Client: How does an antibody grip a surface where acidic and basic side chains crowd beside hydrophobic patches and exposed backbone? My target is a bacterial XRE family transcriptional regulator.

Target sequence: MRGIDKNSIYFDEFAIFTEKLRGKIRQLRKEKKLTQEEMENFELSLRQFQRIESGATINVTLSNLYKISKALNISLSQLLDL

Starting antibody Fv: VH: QVQLQESGPGLVKPSETLSLTCTVSGGSGIISSYFWGWIRQPPGKGLEWIGSIYNNEIIHYNPSLKSRVTISVDTSKNQFSLKMNSMTAADTAVYYCARVIIRLSDEYPDTLYKVFDYWGQGTLVTVSS VL: QSALTQPPSVSGAPGQRVAISCTGSSANIGDGFPVHWYQQLPRTAPKLLIYGSNNRASGVPDRFSGSQSGTSASLVITGLQPEDEADYFCQSLDIAIPALVFGTGTKVTVL

This is the structural model for those sequences.
């Protein structure tokens, strides 16, 4: 595997990063009064978005983060400013 | 060996606020290094996750309880706390604190999971007038 | 209405095999989320038994094993012993609620 796996020296810090990211996504979505279902308007399936926002996946692609940034009406750099 | 101990009142009046503290001690009991959780169990019934916290930076709550719950960490005392407002008889339960471990699944690609590896002894909180 | 359902009780004689089911949905076990198991001896706190579907926690005898498939998981105890008499709870993630969710619990009785 080329990504971060359980043996990576970065696993612990990346897991924390992922937890921060999903928390920010949930907070911003709720502030804009968007439902999880409405994320489909930005080409994010309900299941795909629920896995991201629940912290169930370590692998969130750059393209999915871009779509999320569009839904939240912020830049990708602002989204990643954790 | 990590040890967790809940402390707080065993009796709370209806509509009042429950306040519990979990003290973490022993081996790898550095509170700022882990997620910590609160779980409750009504007498003779199942377990309900209340919420989890990492170093006052990341806090997750059960949506069913979120409006009434606050969890916080005091790193200087190696403690974390639970406050629950507007208590009712339905909130009578044993309250547990626990350490949360985040792991990557061996079987399911890219899948993270959370599990509670160390638990406190629990403290019974009764809501009664 | 619990996201994870278990039988209320199972029983067996010493030495027998018992199995405890944990039934969920496509929002939890069915989406590939690992199932964990906790043992709660009488008047004690839960203790981690099985994590990540089939890994035994430290000090847990190999007569305990876990598995999952589809929307269900199973905890199997072989060579049942009197000290195994306890309540057993499964736990996983539900992405629709969302929440960490526990099963309804199963009392194991040793006859």
């Amino acid at each position: 595997m080329r990504g971060i796996d359980k043996n990576s020296i970065y696993f612990d810090e990346f897991a924390i990063f992922t937890e921060k990211l999903r928390g920010k996504i949930r907070q911003l979505r709720k502030e804009k009064k968007l439902t999880q279902e409405e994320m489909e308007n930005f080409e994010l399936s309900l299941r795909q978005f629920q896995r991201i926002e629940s912290g169930a996946t370590i692998n969130v692609t750059l393209s999915n983060l871009y779509k999320i940034s569009k839904a939240l009406n912020i830049s990708l750099s602002q989204l990643l400013d954790l | 060996q990590v040890q967790l101990q809940e402390s707080g009142p065993g009796l709370v009046k209806p509509s009042e606020t429950l306040s519990l503290t979990c003290t973490v001690s022993g081996g790898s009991g550095i509170i700022s290094s882990y997620f910590w959780g609160w779980i409750r169990q009504p007498p003779g019934k199942g377990l309900e996750w209340i919420g989890s916290i990492y170093n006052n930076e990341i806090i997750h709550y059960n949506p069913s309880l979120k409006s009434r719950v606050t969890i916080s960490v005091d790193t200087s005392k190696n403690q974390f706390s639970l406050k629950m407002n507007s208590m009712t008889a339905a909130d009578t339960a044993v309250y547990y604190c626990a350490r949360v471990i985040i792991r990557l699944s061996d079987e399911y690609p890219d899948t993270l999971y959370k599990v509670f590896d160390y638990w406190g002894q629990g403290t019974l909180v009764t809501v009664s007038s | 209405q619990s996201a994870l359902t278990q039988p209320p009780s199972v029983s067996g004689a010493p030495g027998q095999r018992v199995a405890i089911s944990c039934t969920g949905s496509s929002a939890n076990i069915g989406d590939g989320f690992p199932v964990h198991w906790y043992q709660q001896l009488p008047r004690t706190a839960p203790k981690l038994l099985i994590y990540g579907s089939n890994n035994r926690a430290s000090g847990v005898p190999d007569r305990f094993s876990g598995s999952q498939s589809g929307t269900s998981a199973s905890l199997v105890i072989t060579g049942l012993q009197p000290e195994d008499e306890a309540d057993y709870f499964c736990q996983s993630l539900d992405i629709a609620i969302p929440a960490l969710v526990f099963g309804t619990g199963t009392k194991v009785t040793v006859l």

Consultant: It has to replace the water around those polar groups with suitable partners while covering the nonpolar ones. All structures and outcomes here are model predictions, untested by experiment. Numbering is sequential along each chain, rather than following an antibody scheme.

Client: Is the heavy-chain Leu104→Ala/Asp110→Asn design, altered in CDR-H3, a stronger binder than the start?

Consultant: Yes, it's predicted to be stronger, and becomes the running best. Ala104 still touches target Lys6 and Phe11, giving up leucine's reach to Asp5 and Ile58. Asn110 loses a backbone hydrogen bond to target Thr57 but adds a bond to the backbone of Asn59. An amide can donate hydrogen bonds where a carboxylate cannot, which may help, though either substitution could be responsible.

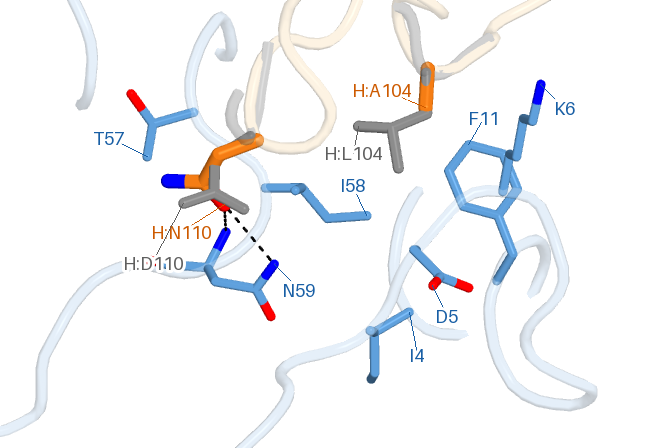
Heavy-chain Leu104→Ala/Asp110→Asn near target Lys6, Phe11 and Asn59, with old side chains gray, new ones orange and target residues blue. Dashes in these pictures mark polar contacts in a single prediction; only those that persist from model to model count as bonds in the text.

Client: Say whether heavy-chain Asn110→Asp with light-chain Ile95→Thr raises binding.

Consultant: It doesn't; predicted binding drops, so the running best stays. Asp110 regains target Thr57 but loses the bond to Asn59's backbone. In CDR-L3, Ile95 lies against target Gln50, Arg51 and Ser54, and the smaller, more polar threonine misses Arg51. Either loss could matter.

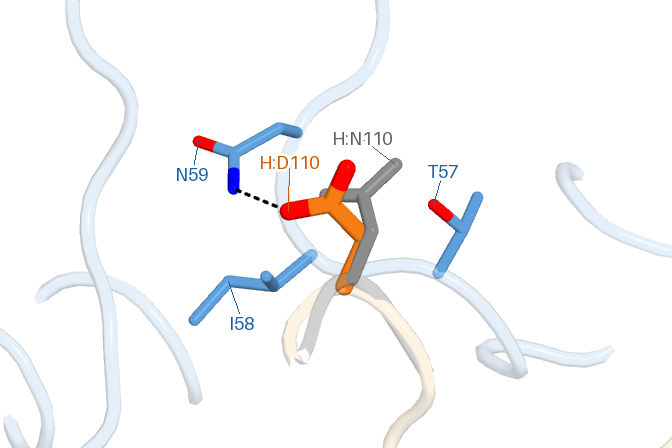
Heavy-chain Asn110→Asp beside target Thr57, Ile58 and Asn59.

Client: Predict the outcome of heavy-chain Thr111→Val with light-chain Ile95→Leu on complex formation.

Consultant: Complex formation is predicted to be disfavoured, and neither is kept. Valine resembles threonine in shape but lacks the hydroxyl that hydrogen-bonds to target Arg51. Leu95, branched differently from isoleucine, loses target Ser54. Both the hydroxyl and the shape may count.

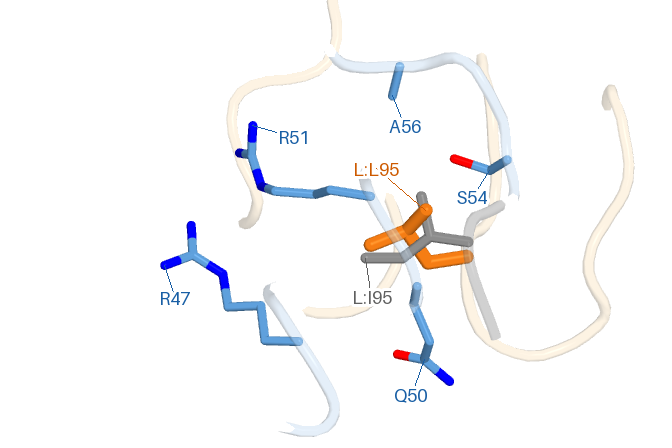
Light-chain Ile95→Leu near target Gln50, Arg51 and Ser54.

Client: Is the heavy-chain Tyr54→Thr/Asn110→Ser design a stronger binder?

Consultant: No, it's predicted to be far weaker, and is set aside. In CDR-H2, Tyr54 covers target Ile16, whereas threonine only grazes Glu19. Ser110 retains the backbone pairing with target Ile58 but loses Asn59, presumably being too short. A hydrophobic contact and a polar attachment go together, so the cost can't be divided.

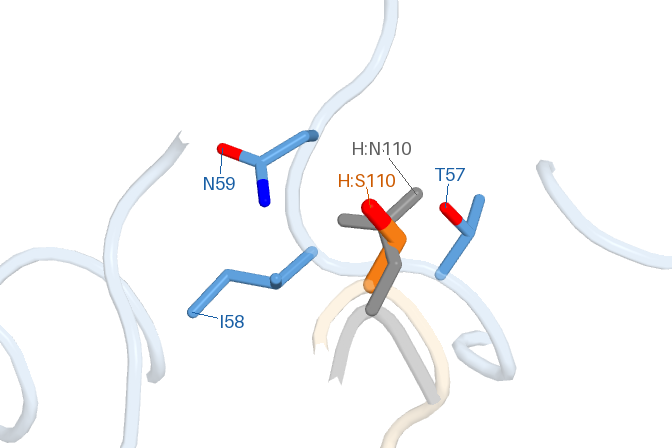
Heavy-chain Asn110→Ser beside target Thr57, Ile58 and Asn59.

Client: Say whether heavy-chain Ile58→Lys alone raises binding.

Consultant: It doesn't; it lowers predicted binding, so isoleucine stays. This CDR-H2 residue rests against target Glu19 and Lys20, while lysine barely reaches Lys20. Charged side chains have nonpolar stems, and a compact hydrophobe probably suits those better than another charge does.

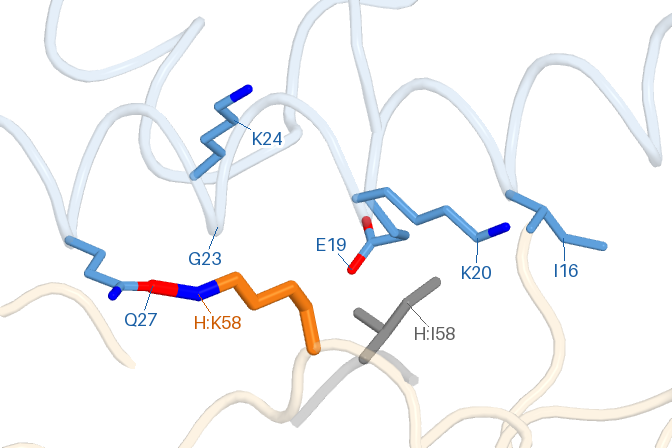
Heavy-chain Ile58→Lys near target Ile16, Glu19 and Lys20.

Client: What do heavy-chain Ile102→Leu and light-chain Asp31→Tyr together do to complex formation?

Consultant: It's predicted to be strongly disfavoured, so both are dropped. In CDR-L1, Asp31 forms salt bridges with target Arg47 and Arg51. Tyrosine touches both and hydrogen-bonds to Arg47 and Gln50, but offers no countercharge. Meanwhile, heavy-chain residue 102 shifts from target Glu19 to Ala15. I suspect the lost salt bridges, although they aren't isolated.

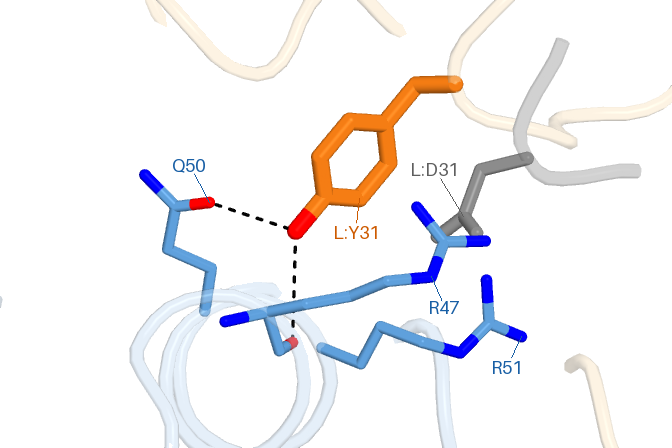
Light-chain Asp31→Tyr near target Arg47, Gln50 and Arg51.

Client: Is the heavy-chain Lys114→Arg/Val115→Tyr design a stronger binder?

Consultant: Yes, the prediction is stronger, making it the running best. Arg114 keeps lysine's salt bridge to target Glu19, still close to the like-charged Arg22. It also touches target Gly55 and hydrogen-bonds to its backbone, plausibly because the broad guanidinium can serve several partners. Neither valine nor tyrosine at 115 makes lasting target contact, though an indirect contribution is possible.

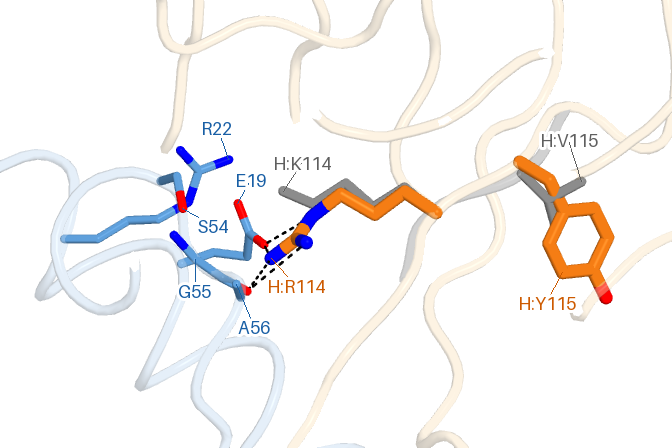
Heavy-chain Lys114→Arg/Val115→Tyr near target Glu19, Arg22 and Gly55.

Client: Say whether heavy-chain Asn110→Asp/Arg114→Tyr raises binding.

Consultant: It doesn't; predicted binding falls sharply, and the running best stands. Tyr114 still hydrogen-bonds to target Glu19 and Gly55 and removes the like charge near Arg22, but sacrifices the salt bridge. Asp110 recovers target Thr57 while losing bonds to Arg51 and Asn59's backbone. As with light-chain Asp31, a hydrogen bond may be a poor replacement for a charge pair.

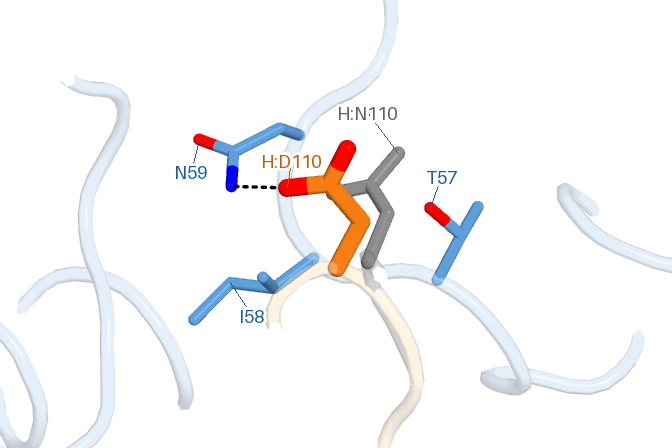
Heavy-chain Asn110→Asp next to target Thr57, Ile58 and Asn59.

Client: Predict how heavy-chain Ile58→Lys/Pro109→Tyr affects complex formation.

Consultant: It's predicted to be strongly disfavoured, and neither is kept. In the running best, heavy-chain Ile58 touches target Ile16, Glu19 and Lys20, and Pro109 skims Arg51. The new design has no reliable binding arrangement, so its contacts can't be read. Lysine was already unfavourable alone, and removing proline may also loosen CDR-H3.

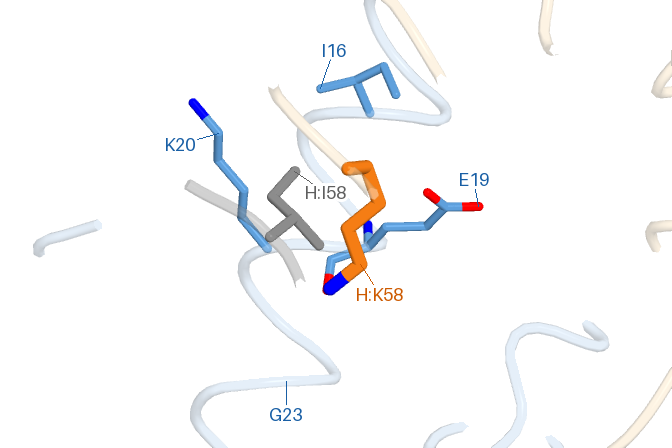
Heavy-chain Ile58→Lys with target Ile16, Glu19 and Lys20.

Client: Is the design with heavy-chain Ser28→Pro and light-chain Ile97→Leu a stronger binder?

Consultant: Yes, it's modelled as stronger and becomes the running best. Position 28, in CDR-H1, makes no persistent target contact either way, and both side chains at 97 merely brush target Arg26. Light-chain Ile95 even loses target Arg51. Proline might stiffen its loop, but the contacts don't explain the gain.

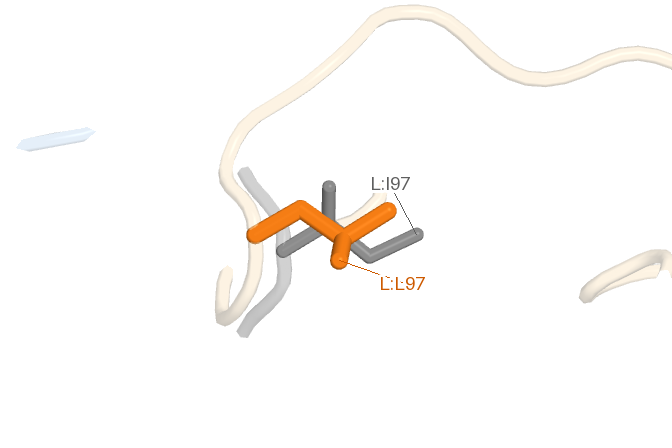
Light-chain Ile97→Leu, with no target residue close enough to be drawn.

Client: Say whether heavy-chain Arg103→Gly raises binding.

Consultant: It doesn't; predicted binding declines, so arginine stays. Both residues scarcely touch target Phe11. Elsewhere, heavy-chain Ile102 gains target Ala15, but hydrogen bonds disappear between heavy-chain His60 and target Glu19's backbone, and between light-chain Ala96 and target Gln36. The effect therefore looks indirect.

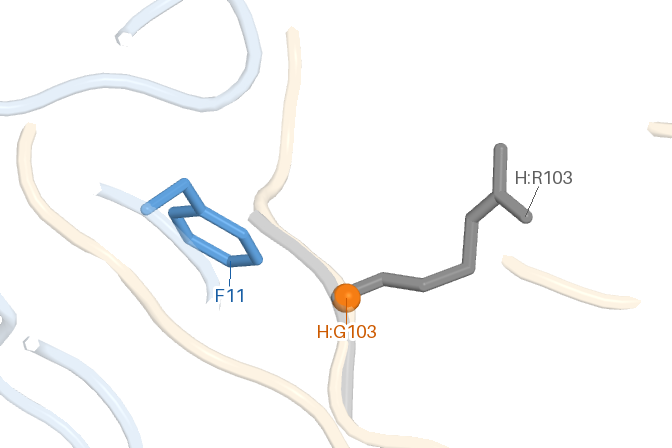
Heavy-chain Arg103→Gly near target Phe11.

Client: Predict the outcome of heavy-chain Ile58→Asp/His60→Lys on complex formation.

Consultant: It's predicted to be heavily disfavoured, and the running best is unchanged. No dependable placement emerges for the antibody. Beforehand, heavy-chain Ile58 covers target Ile16, Glu19 and Lys20, while His60 hydrogen-bonds to Glu19 and Arg22. The substitutions could put acid beside acid and base beside base, although that is only an inference from the earlier geometry.

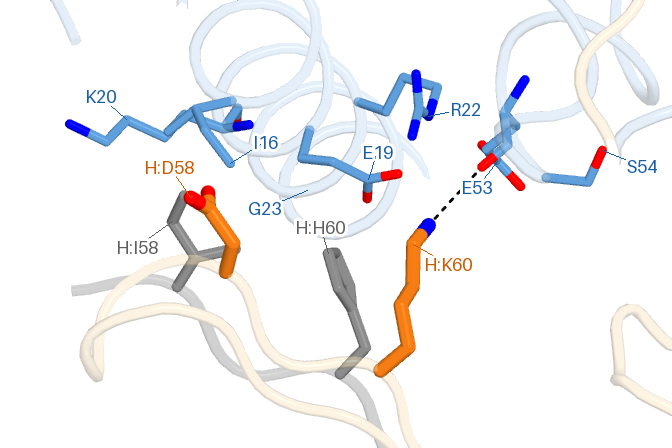
Heavy-chain Ile58→Asp/His60→Lys near target Glu19, Lys20 and Arg22.

Client: Is the light-chain Phe33→Leu design a stronger binder?

Consultant: Yes, it's predicted to be stronger, and takes over as the running best. The CDR-L1 phenylalanine presses against target Arg47, Arg51 and Ala56, while leucine only lightly meets the last two. However, light-chain Asp31 and Ile95 now settle against Arg51, and Asp31 adds a backbone hydrogen bond to it. Removing the ring seems to let its neighbours engage that arginine better.

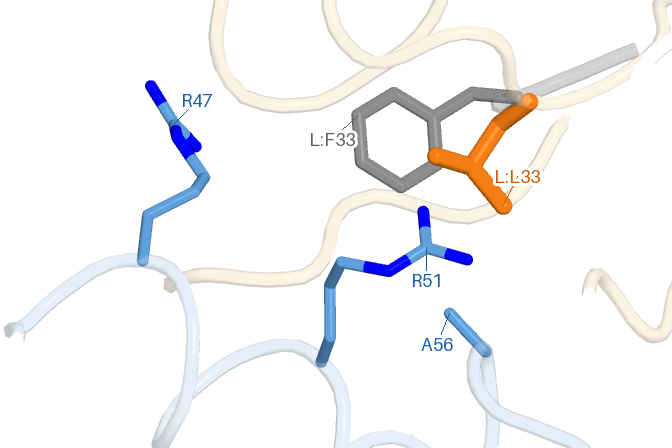
Light-chain Phe33→Leu near target Arg47, Arg51 and Ala56.

Client: Say whether light-chain Asp94→Glu/Pro98→Lys raises binding.

Consultant: It doesn't; predicted binding is much lower, so both are discarded. Asp94 hardly touches target Ser54, while Pro98 sits against Arg26 and Ser54. With the substitutions, the complex has no trustworthy predicted geometry. Lysine might repel Arg26, or CDR-L3 might lose its shape, but neither explanation is established.

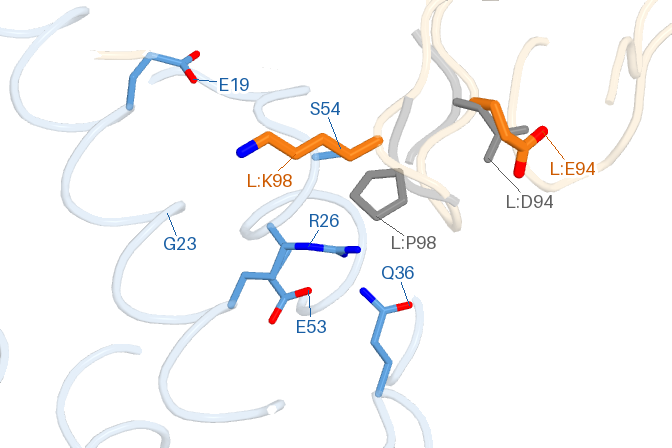
Light-chain Asp94→Glu/Pro98→Lys near target Arg26 and Ser54.

Client: Predict the outcome of heavy-chain Arg103→Gly on this running best, which carries light-chain Leu33.

Consultant: It's predicted to leave complex formation about the same, and isn't adopted. Contact with target Phe11 remains marginal, and heavy-chain Ile102 again gains target Ala15. This time the hydrogen bonds elsewhere survive. The earlier penalty may depend on the surrounding design or reflect prediction variability.

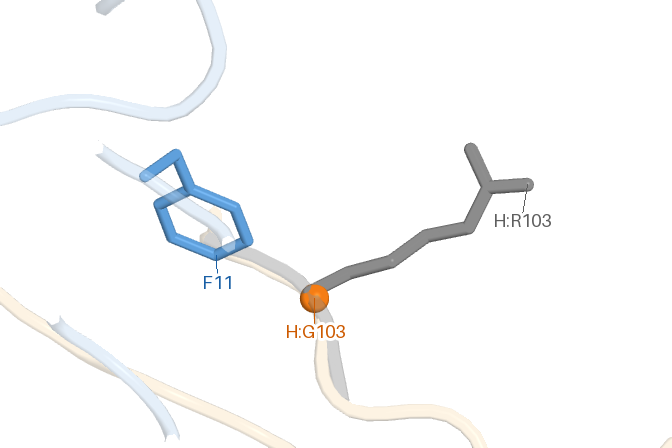
Heavy-chain Arg103→Gly beside target Phe11.

Client: Is the design with heavy-chain Leu112→Ala and light-chain Ala27→Glu a stronger binder?

Consultant: No, it's predicted to bind about as well, so the running best stays. Ala112 loses target Phe11 but still touches target Ile58 and keeps the backbone pairing with Ala56. Light-chain position 27 has no steady target contact before or after. The backbone at 112 may matter more than its bulk, unless the substitutions offset each other.

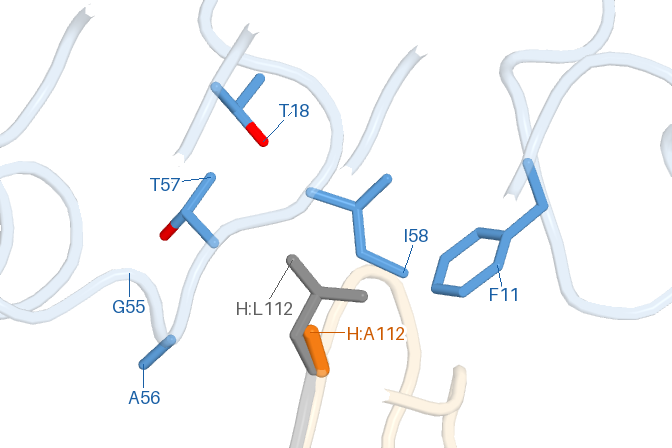
Heavy-chain Leu112→Ala near target Phe11, Ala56 and Ile58.

Client: Which design is best overall?

Consultant: The one carrying heavy-chain Ser28→Pro/Leu104→Ala/Asp110→Asn/Lys114→Arg/Val115→Tyr and light-chain Phe33→Leu/Ile97→Leu. It's predicted to bind far better than the start, with a confidently modelled interface.

Final sequence: VH: QVQLQESGPGLVKPSETLSLTCTVSGGPGIISSYFWGWIRQPPGKGLEWIGSIYNNEIIHYNPSLKSRVTISVDTSKNQFSLKMNSMTAADTAVYYCARVIIRASDEYPNTLYRYFDYWGQGTLVTVSS VL: QSALTQPPSVSGAPGQRVAISCTGSSANIGDGLPVHWYQQLPRTAPKLLIYGSNNRASGVPDRFSGSQSGTSASLVITGLQPEDEADYFCQSLDIALPALVFGTGTKVTVL

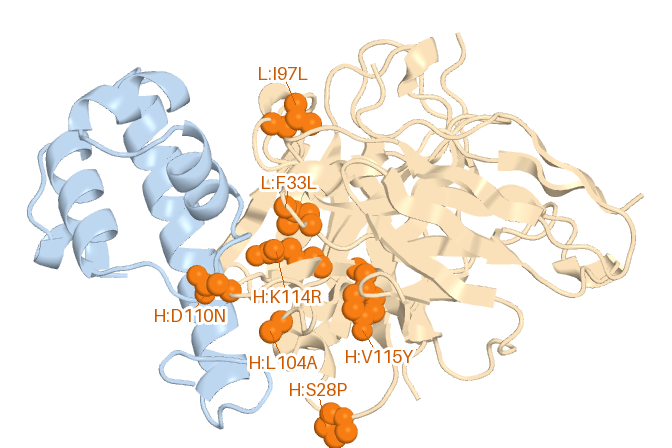
The whole final complex, with the target pale blue, the binder pale orange and side chains that differ from the start as orange spheres.

Client: So what does this target want from a binder?

Consultant: The predictions favour matched charges: heavy-chain Arg114 at target Glu19, and light-chain Asp31 at target Arg47 and Arg51. Around these, they favour heavy-chain His60 bonding to target Glu19 and Arg22, and heavy-chain Thr111 offering a hydroxyl to target Arg51. Heavy-chain residues 110 and 112 pair backbones with target Ile58 and Ala56, with an amide at 110 reaching Asn59.

Nonpolar coverage comes from heavy-chain Tyr54 at target Ile16, heavy-chain Ile58 at Glu19 and Lys20, and light-chain Ile95 and Pro98 around target Ser54. Bulk isn't always useful: light-chain 33 prefers leucine to phenylalanine, and alanine is tolerated at heavy-chain 104 and 112.

The predictions argue against charging heavy-chain 58, trading salt bridges for tyrosine, or putting lysine at heavy-chain 60 or light-chain 98. Most of this evidence comes from paired substitutions, so the clearest individual preferences are isoleucine over lysine at heavy-chain 58 and leucine over phenylalanine at light-chain 33.